# A nanobody against a bacterial nucleotidyltransferase domain

The target was a bacterial polymerase beta nucleotidyltransferase domain-containing protein: MNELHKIKQIIIRVLEKENFSCEEVILFGSRARKDFREDSDWDILVIVKEGLNHEQKKKLWYEIYTALHKEFPISSFDLILKSKSVYEEEKLVVNTISNEAYIEGIKL

The starting binder was a nanobody: EVQLVESGGGLVQAGGSLGLSCSASGLTFSDNYMGWYRQAPGKQREFVARILVGGTTYYADTVKGRFTISRDNAKNTVYLQMNSLKPEDTAVYYCSSKGYGTPAYWGQGTLVTVSS

The predicted pose of the binder on its target:
């Protein structure tokens, strides 16, 4: 899908600019389940190889969100950032975002 | 508690103008993207305008050139100036916010009726 490819490329470009390495980008939620409305959020989990503290997550969130809305100004994004280590710990824990993404997500 | 409260809706003649405002509390306003959406009876909610933290604005094609979004961070308020109104602009207008680490928040809406 052209949109999903652009989303991933934007995210990778922002991460590289900030000296972070993309491990994976996962679409989850209603769009991954294919039970979405046209105005549904794009639920995106961004997994980075490096560890992330609170300030790094916040900075990356704003930069990615801004870049995505520059390219897709009408779309709504729900963007979550996690380190690989946190994702691997959480992906089997019920009622976590990582678990939802692991079970039903689409790797971009 | 986050609250978004829209005001300024009402009845206006086609070709007229109306200004909406949305007061925000319970959030760090300057860190939030702010937006306006609208929903006509029996239709899906549609995007109208968005203003980013840095001040960049975006508009739906149906309102470009007629509507202007702006923000005043000192007053925790986002505005929508609507000019050259058409009957098709009749809808409930909703304010929205989105920031890091929080869900999107929505106001209760304010009704705009544009008579022909």
């Amino acid at each position: 899908m052209n949109e999903l490819h652009k989303i991933k490329q934007i995210i990778i470009r922002v991460l590289e600019k900030e000296n972070f390495s993309c491990e994976e980008v996962i679409l989850f939620g209603s769009r991954a389940r294919k039970d979405f409305r046209e105005d549904s959020d794009w639920d995106i989990l961004v997994i980075v190889k490096e560890g992330l503290n609170h300030e790094q997550k916040k900075k990356l969130w704003y930069e990615i969100y801004t870049a995505l809305h520059k390219e897709f100004p009408i779309s709504s994004f729900d963007l979550i950032l996690k380190s690989k280590s946190v994702y691997e710990e959480e992906k089997l824990v019920v009622n976590t975002i990582s678990n939802e993404a692991y079970i039903e997500g689409i790797k971009l | 508690e986050v609250q978004l409260v829209e005001s300024g809706g009402g009845l206006v003649q086609a070709g007229g103008s109306l200004g909406l405002s949305c007061s925000a509390s319970g959030l760090t306003f300057s860190d939030n993207y702010m937006g306006w959406y609208r929903q006509a009876p029996g239709k899906q909610r549609e995007f109208v305008a968005r203003i980013l933290v840095g001040g960049t604005t975006y508009y739906a094609d149906t309102v470009k050139g007629r509507f202007t979004i702006s923000r005043d961070n000192a007053k925790n308020t986002v505005y929508l100036q609507m000019n050259s109104l058409k009957p098709e602009d009749t809808a409930v207008y909703y304010c929205s916010s989105k920031g890091y680490g929080t869900p999107a928040y929505w106001g209760q809406g304010t009704l705009v009726t544009v008579s022909s």

Numbering runs sequentially along each chain rather than by an antibody scheme. All structures and binding effects below, however plausible, were computed and not measured.

## The site

The site centred on a target helix bearing His54, Lys57, Lys58, Trp61, Tyr62, Tyr65, Thr66 and His69. Beyond it lay a loop with Pro73 and Ile74, then a strand with Ser76 and Asp78. The nanobody's CDR1 and CDR3 covered the helix, and CDR2 reached its far end. From the framework, Phe47 rested on the target's Ile74 and Tyr37 hydrogen-bonded to its Ser76.

Each mutant was compared with the baseline, the best design up to that point. Changes were always in the binder, and the residues they touched belonged to the target.

## Contacts along the helix and loop

The first mutant was Tyr33Thr + Arg50Ser + Gly99Ser + Tyr100Leu. Tyr33 in CDR1 had packed on Tyr62 and Tyr65 and hydrogen-bonded to Thr66. Arg50 in CDR2 had lain against His69 and bonded to the Pro73 backbone. In CDR3, Gly99 had grazed Trp61, while Tyr100 had covered His54, Lys57, Lys58, Trp61 and Tyr62. The predicted complex was about as tight as the baseline's. Thr33 kept only Tyr65, Leu100 kept Lys58 and Trp61, Ser50 hydrogen-bonded to His69, and Ser99 still grazed Trp61. The pose shifted, and new framework contacts with Pro73 may have offset the losses.

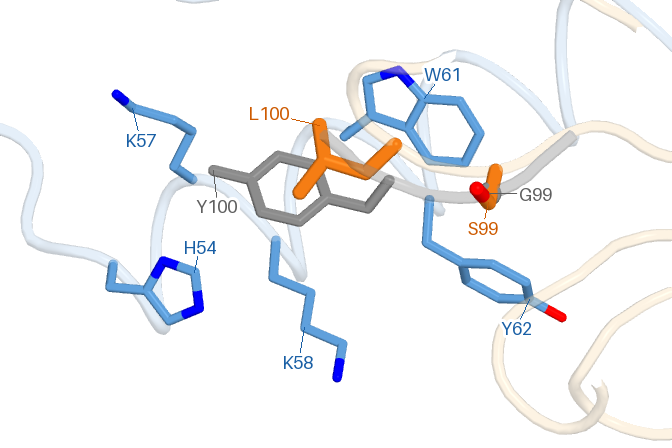
Tyr100Leu and Gly99Ser by target Lys58, Trp61 and Tyr62, with old side chains gray, new ones orange and target residues blue. Here and below, any dashes link polar atoms that lie close in one sampled model; the description keeps to bonds found in a majority of the models.

Val53Pro + Tyr58Arg altered CDR2, where Val53 had touched Tyr62 and Tyr58 had rested on His69, Lys70 and Pro73. Bearing these changes, the binder was predicted to bind less strongly. No reliable pose emerged, though an arginine beside the target's Lys70 could have been repelled.

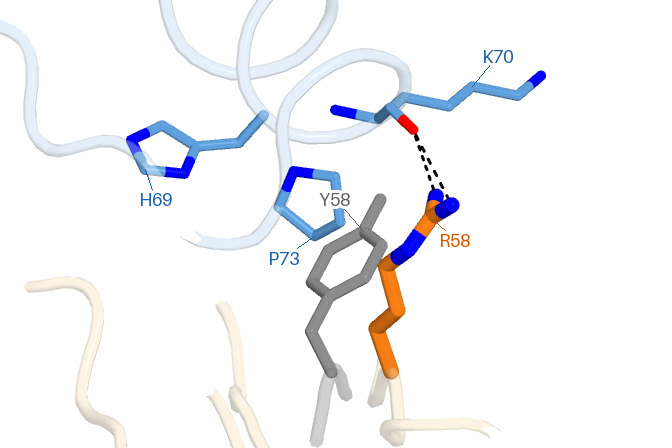
Tyr58Arg with target His69, Lys70 and Pro73.

Tyr33Val + Gly99Ser replaced the ring on Tyr62, Tyr65 and Thr66, and the glycine near Trp61. With these introduced, modelled binding stayed about the same. Val33 touched only Tyr65, Ser99 barely reached Trp61, and the binder's Tyr100 lost Tyr62. The hydrogen bonds to Thr66 therefore seemed dispensable.

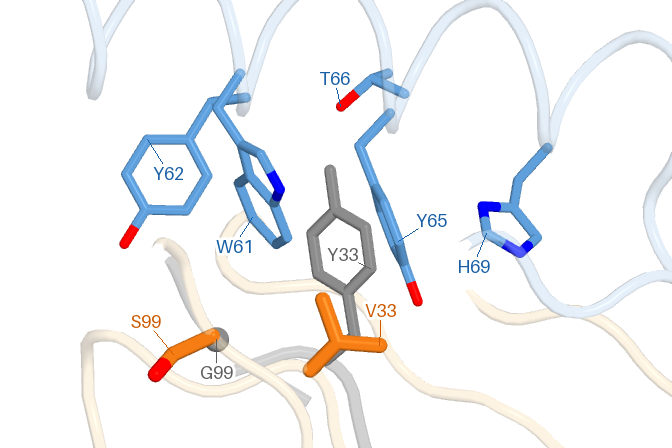
Tyr33Val and Gly99Ser with target Trp61, Tyr62, Tyr65 and Thr66.

Arg50His + Lys98Val removed the arginine on His69 and Pro73, along with a CDR3 lysine that had packed on Tyr65 and formed a salt bridge with Asp78. The computed outcome was negative for binding. The mutant could not be placed with confidence. Valine cannot pair with a carboxylate, so the lost bridge was a plausible cause, although the histidine may have contributed.

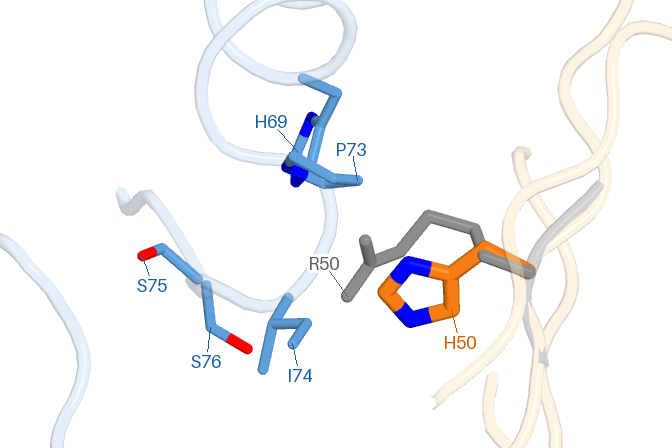
Arg50His, laid onto the baseline pose, with target His69, Pro73 and Ile74.

Tyr58Glu + Gly99Ser exchanged the ring on His69, Lys70 and Pro73 and the glycine beside Trp61. Predicted affinity was reduced, and the pose was uncertain. Ser99 had appeared in two neutral mutants, so suspicion fell on Glu58. A charge complementary to the target's Lys70 was apparently not enough.

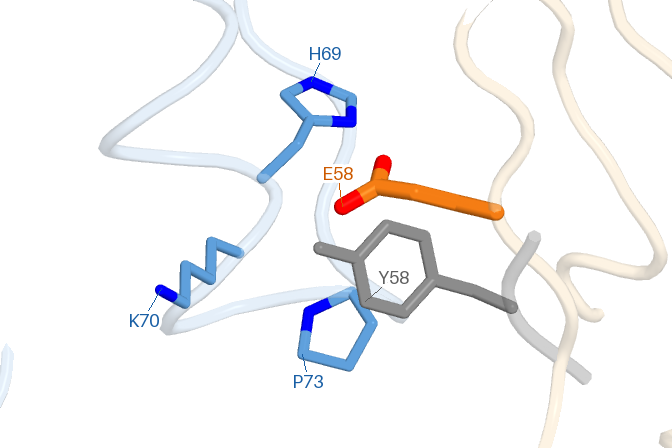
Tyr58Glu with target His69, Lys70 and Pro73.

Asp31Ser + Tyr100Leu involved the broad CDR3 ring contact and a CDR1 aspartate, which had formed a salt bridge with Lys58 and a backbone hydrogen bond to Tyr62. The pair was expected to lower affinity. No dependable pose was found. Both residues had touched the target's Lys58, so weakening the two contacts together may have loosened that end of the interface.

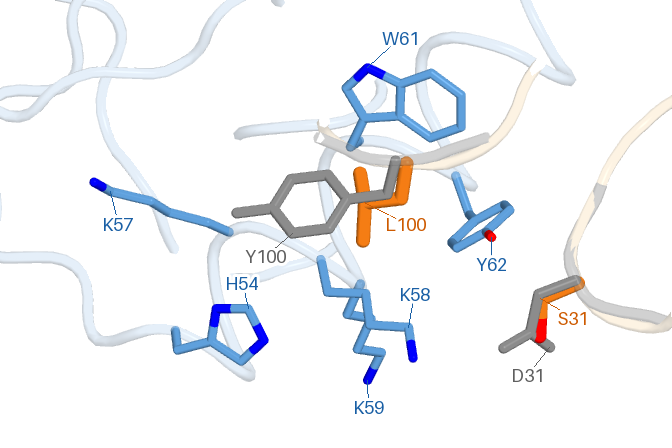
Tyr100Leu and Asp31Ser, laid onto the baseline pose, with target Lys57, Lys58, Trp61 and Tyr62.

## The helix-facing rings and CDR2

Tyr33Phe + Tyr100Phe removed the hydroxyls from the ring on Tyr62, Tyr65 and Thr66 and the ring spanning His54 to Tyr62. The modelled complex was likely tighter, and this mutant became the baseline. Phe33 kept both target tyrosines without bonding to Thr66, and Phe100 kept all its predecessor's partners. The binder's Phe47 gained Pro73, while its Tyr37 lost Ser76 and its Tyr58 lost His69. Phenylalanine preserves ring packing with less polar surface to strip of water, which may explain the gain, but neither change was tested alone.

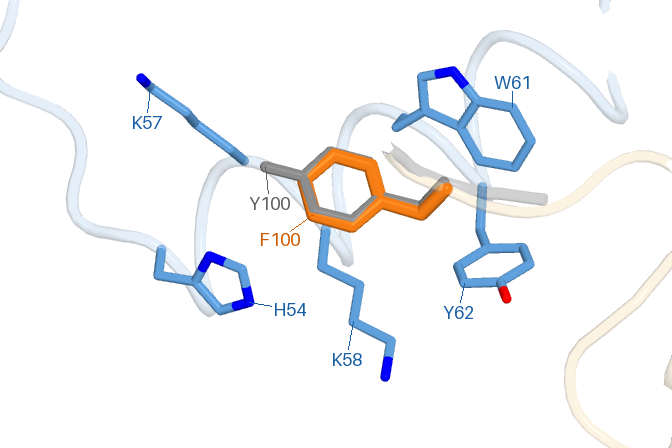
Tyr100Phe with target His54, Lys57, Lys58, Trp61 and Tyr62.

Leu52Glu + Val53Pro + Gly54Ala + Tyr58Gln reworked CDR2. In this baseline, Leu52 had packed on Thr66, Val53 had brushed Tyr62, Gly54 had lacked a steady partner, and Tyr58 had touched Lys70. So changed, the binder was predicted to bind more strongly, and all four changes were carried forward. Glu52 stayed on Thr66, Pro53 packed on Tyr62, Ala54 remained free and Gln58 lay against His69. The binder's Phe33 also reached Trp61. Proline and alanine may have stiffened the loop. Pro53 had also been in the weaker Arg58 mutant, which pointed to the arginine as the liability there.

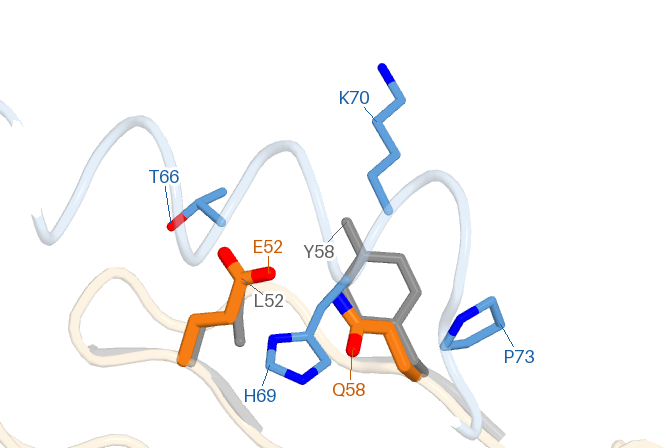
Tyr58Gln and Leu52Glu with target Thr66, His69, Lys70 and Pro73.

Phe33Tyr + Pro53Ile + Lys98Tyr + Phe100Asn came next. Phe33 had contacted Trp61, Tyr62 and Tyr65, and Pro53 had met Tyr62. Lys98 had lain along Trp61 and Tyr65 while pairing with Asp78, and Phe100 had covered His54, Lys57, Lys58 and Trp61. With these changes, predicted binding weakened greatly. No convincing pose remained, perhaps because a salt bridge and a large nonpolar contact went together.

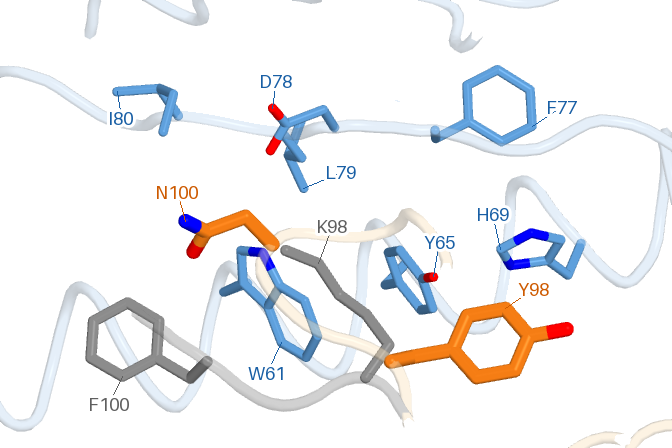
Phe100Asn and Lys98Tyr, laid onto the baseline pose, with target Trp61, Tyr65 and Asp78.

Phe33Tyr + Phe100Leu altered only the two rings, which both touched Trp61 and together covered the helix from His54 to Tyr65. The computed outcome was strongly negative for binding, with no trustworthy pose. Leucine offers less flat surface than phenylalanine, and the restored hydroxyl may have added a cost. Leu100 had been tolerated in the first mutant, however, with different neighbours and a shifted pose.

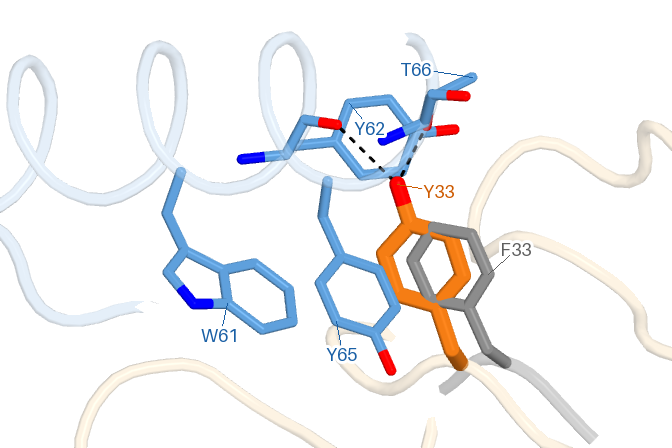
Phe33Tyr with target Trp61, Tyr62, Tyr65 and Thr66.

## CDR3 and the polar contacts around the helix

Arg50Pro + Gly99Lys replaced the arginine on His69 and Pro73 and the glycine skimming Trp61. Modelled affinity was reduced. Pro50 still touched His69 but could not donate a hydrogen bond to Pro73, and Lys99 only brushed Trp61 and Tyr62. The binder's Phe33 gained His69 as its Gln58 lost it. Proline may have strained its strand, or the new lysine may have suited this lysine-rich helix poorly.

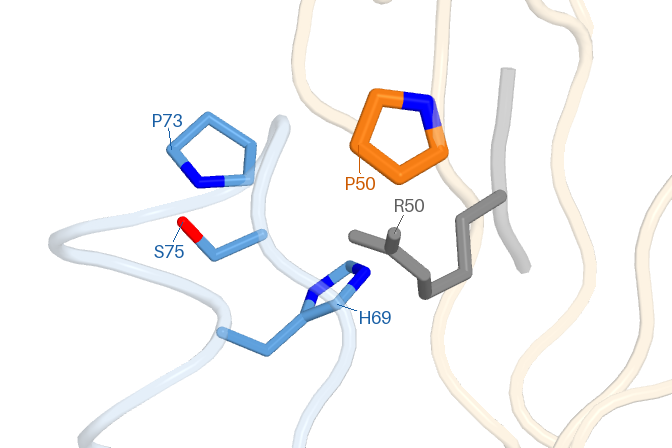
Arg50Pro with target His69, Pro73 and Ser75.

Lys98His + Phe100Ile changed the partner of Asp78 and the ring over His54, Lys57, Lys58 and Trp61. These changes were expected to lower affinity sharply. The pose was unresolved. Histidine is shorter than lysine and mostly neutral, and isoleucine lacks a flat face, so both contacts probably suffered.

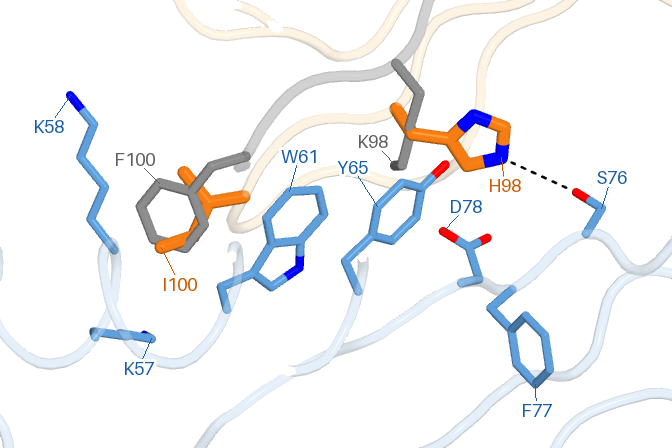
Lys98His and Phe100Ile with target Lys58, Trp61, Tyr65 and Asp78.

Glu52Leu + Phe100Tyr restored two starting residues, one against Thr66 and the other over the His54 to Trp61 patch. The predicted complex was likely looser than the baseline's. Both kept the same partners, so the contacts did not explain the loss. Still, at least one of Glu52 and Phe100 appeared useful.

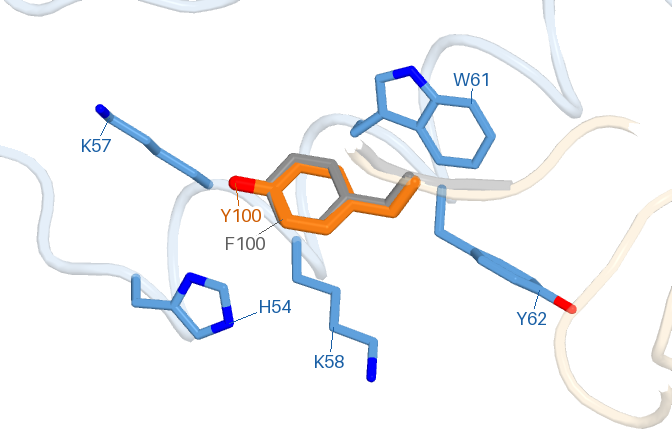
Phe100Tyr with target His54, Lys57, Lys58 and Trp61.

Asp31Tyr + Arg50Leu + Glu52Arg + Phe100Tyr changed the residues on Lys58 and Tyr62, on His69 and Pro73, on Thr66, and on the Trp61 patch, respectively. Bearing them, the binder was predicted to bind less strongly. Tyr31 found no steady partner, Leu50 kept only His69, Arg52 stayed on Thr66, and Tyr100 missed Lys57. The binder's Gln58 left His69, although its Tyr37 gained hydrogen bonds to His69 and Pro73. Losing two acidic groups near a basic helix may have hurt.

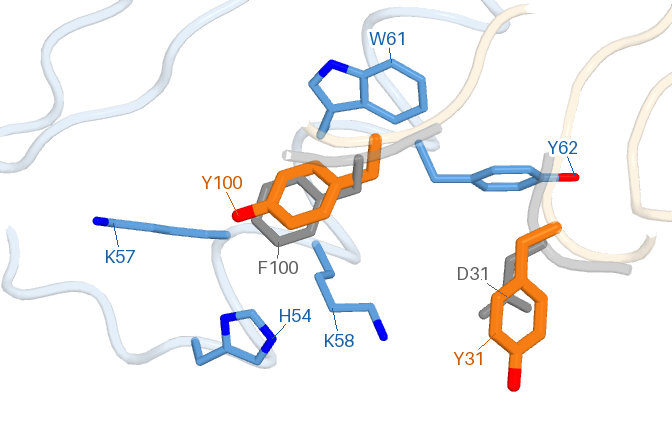
Phe100Tyr and Asp31Tyr with target His54, Lys57, Lys58 and Trp61.

Asp31Glu + Phe33Leu altered CDR1's links to Lys58 and Tyr62 and its ring on Trp61, Tyr62 and Tyr65. With this pair introduced, modelled binding weakened. Glu31 kept the salt bridge but lost the backbone bond, and Leu33 touched only Tyr65 and Thr66. The binder's Arg50 and Glu52 gained hydrogen bonds to His69 and Tyr62, while its Gln58 lost His69. Reduced aromatic packing was a possible cause, though small residues at position 33 had been tolerated against the starting design.

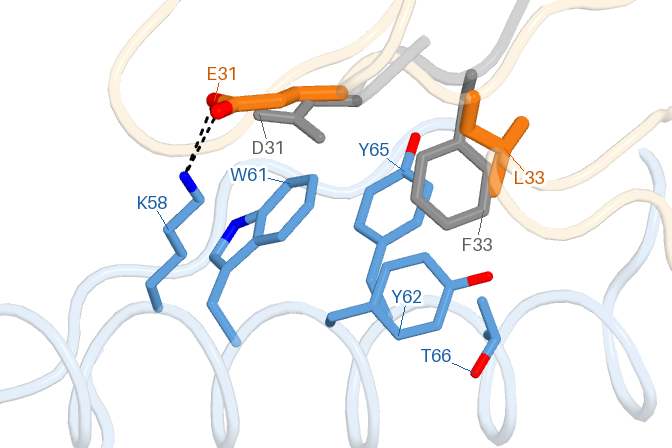
Phe33Leu and Asp31Glu with target Lys58, Trp61, Tyr62 and Tyr65.

Gly99Tyr + Ala104Lys enlarged two CDR3 residues. Gly99 had scarcely touched Trp61, and Ala104 had made no steady contact. The computed outcome was strongly positive for binding, and both changes were kept. Tyr99 packed on the target's Lys58, and Lys104 hydrogen-bonded to Ser76. The binder's Asp31 lost both its contacts, so these were evidently not essential. Two idle positions had gained partners, which likely explained the improvement, though their shares could not be separated.

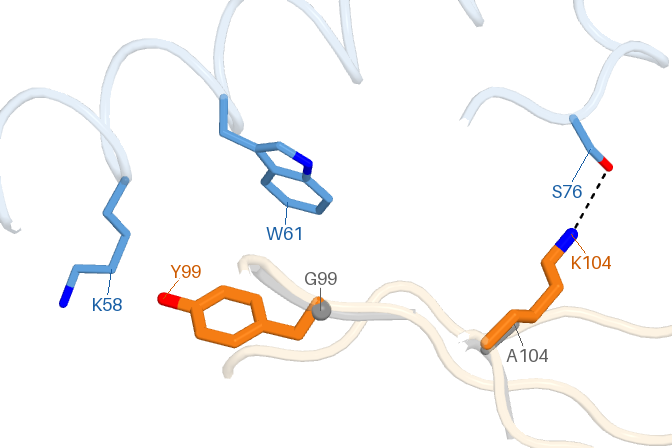
Gly99Tyr and Ala104Lys with target Lys58, Trp61 and Ser76.

## What the target wants

The best design carried Tyr33Phe + Leu52Glu + Val53Pro + Gly54Ala + Tyr58Gln + Gly99Tyr + Tyr100Phe + Ala104Lys. It had a confidently modelled interface and was predicted to bind far better than the start.

Its sequence was: EVQLVESGGGLVQAGGSLGLSCSASGLTFSDNFMGWYRQAPGKQREFVARIEPAGTTQYADTVKGRFTISRDNAKNTVYLQMNSLKPEDTAVYYCSSKYFGTPKYWGQGTLVTVSS

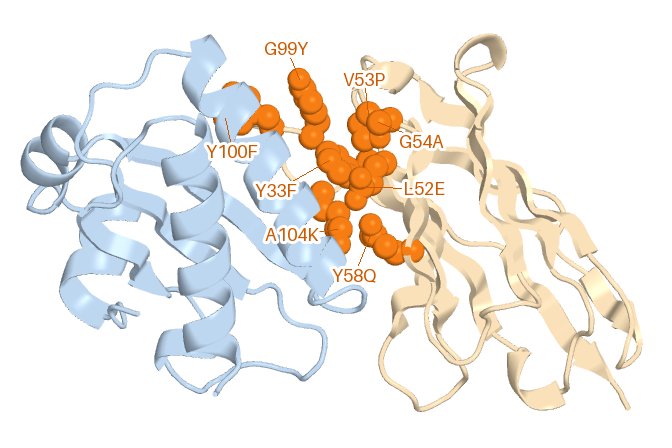
The whole complex, with the target pale blue, the binder pale orange and side chains differing from the start as orange spheres.

The predictions favored rings along the target's helix: binder Phe33 on Trp61, Tyr62 and Tyr65, Phe100 on His54, Lys57, Lys58 and Trp61, and Tyr99 on Lys58. They favored long basic side chains toward the strand and loop, with Lys98 pairing with Asp78, Lys104 bonding to Ser76, and Arg50 holding His69 and the Pro73 backbone. In CDR2 they favored Glu52 on Thr66, Pro53 on Tyr62 and a neutral glutamine at 58 against His69 and Pro73. The framework's Tyr37, Gln44 and Phe47 completed the interface at the target's Ser76, Glu38 and Pro73–Ile74, respectively.

The predictions argued against replacing the binder's Lys98, putting a charge at its position 58, or giving up its ring at 100, especially in the later designs. Every mutant carried several changes, so these preferences remained inferences from combinations.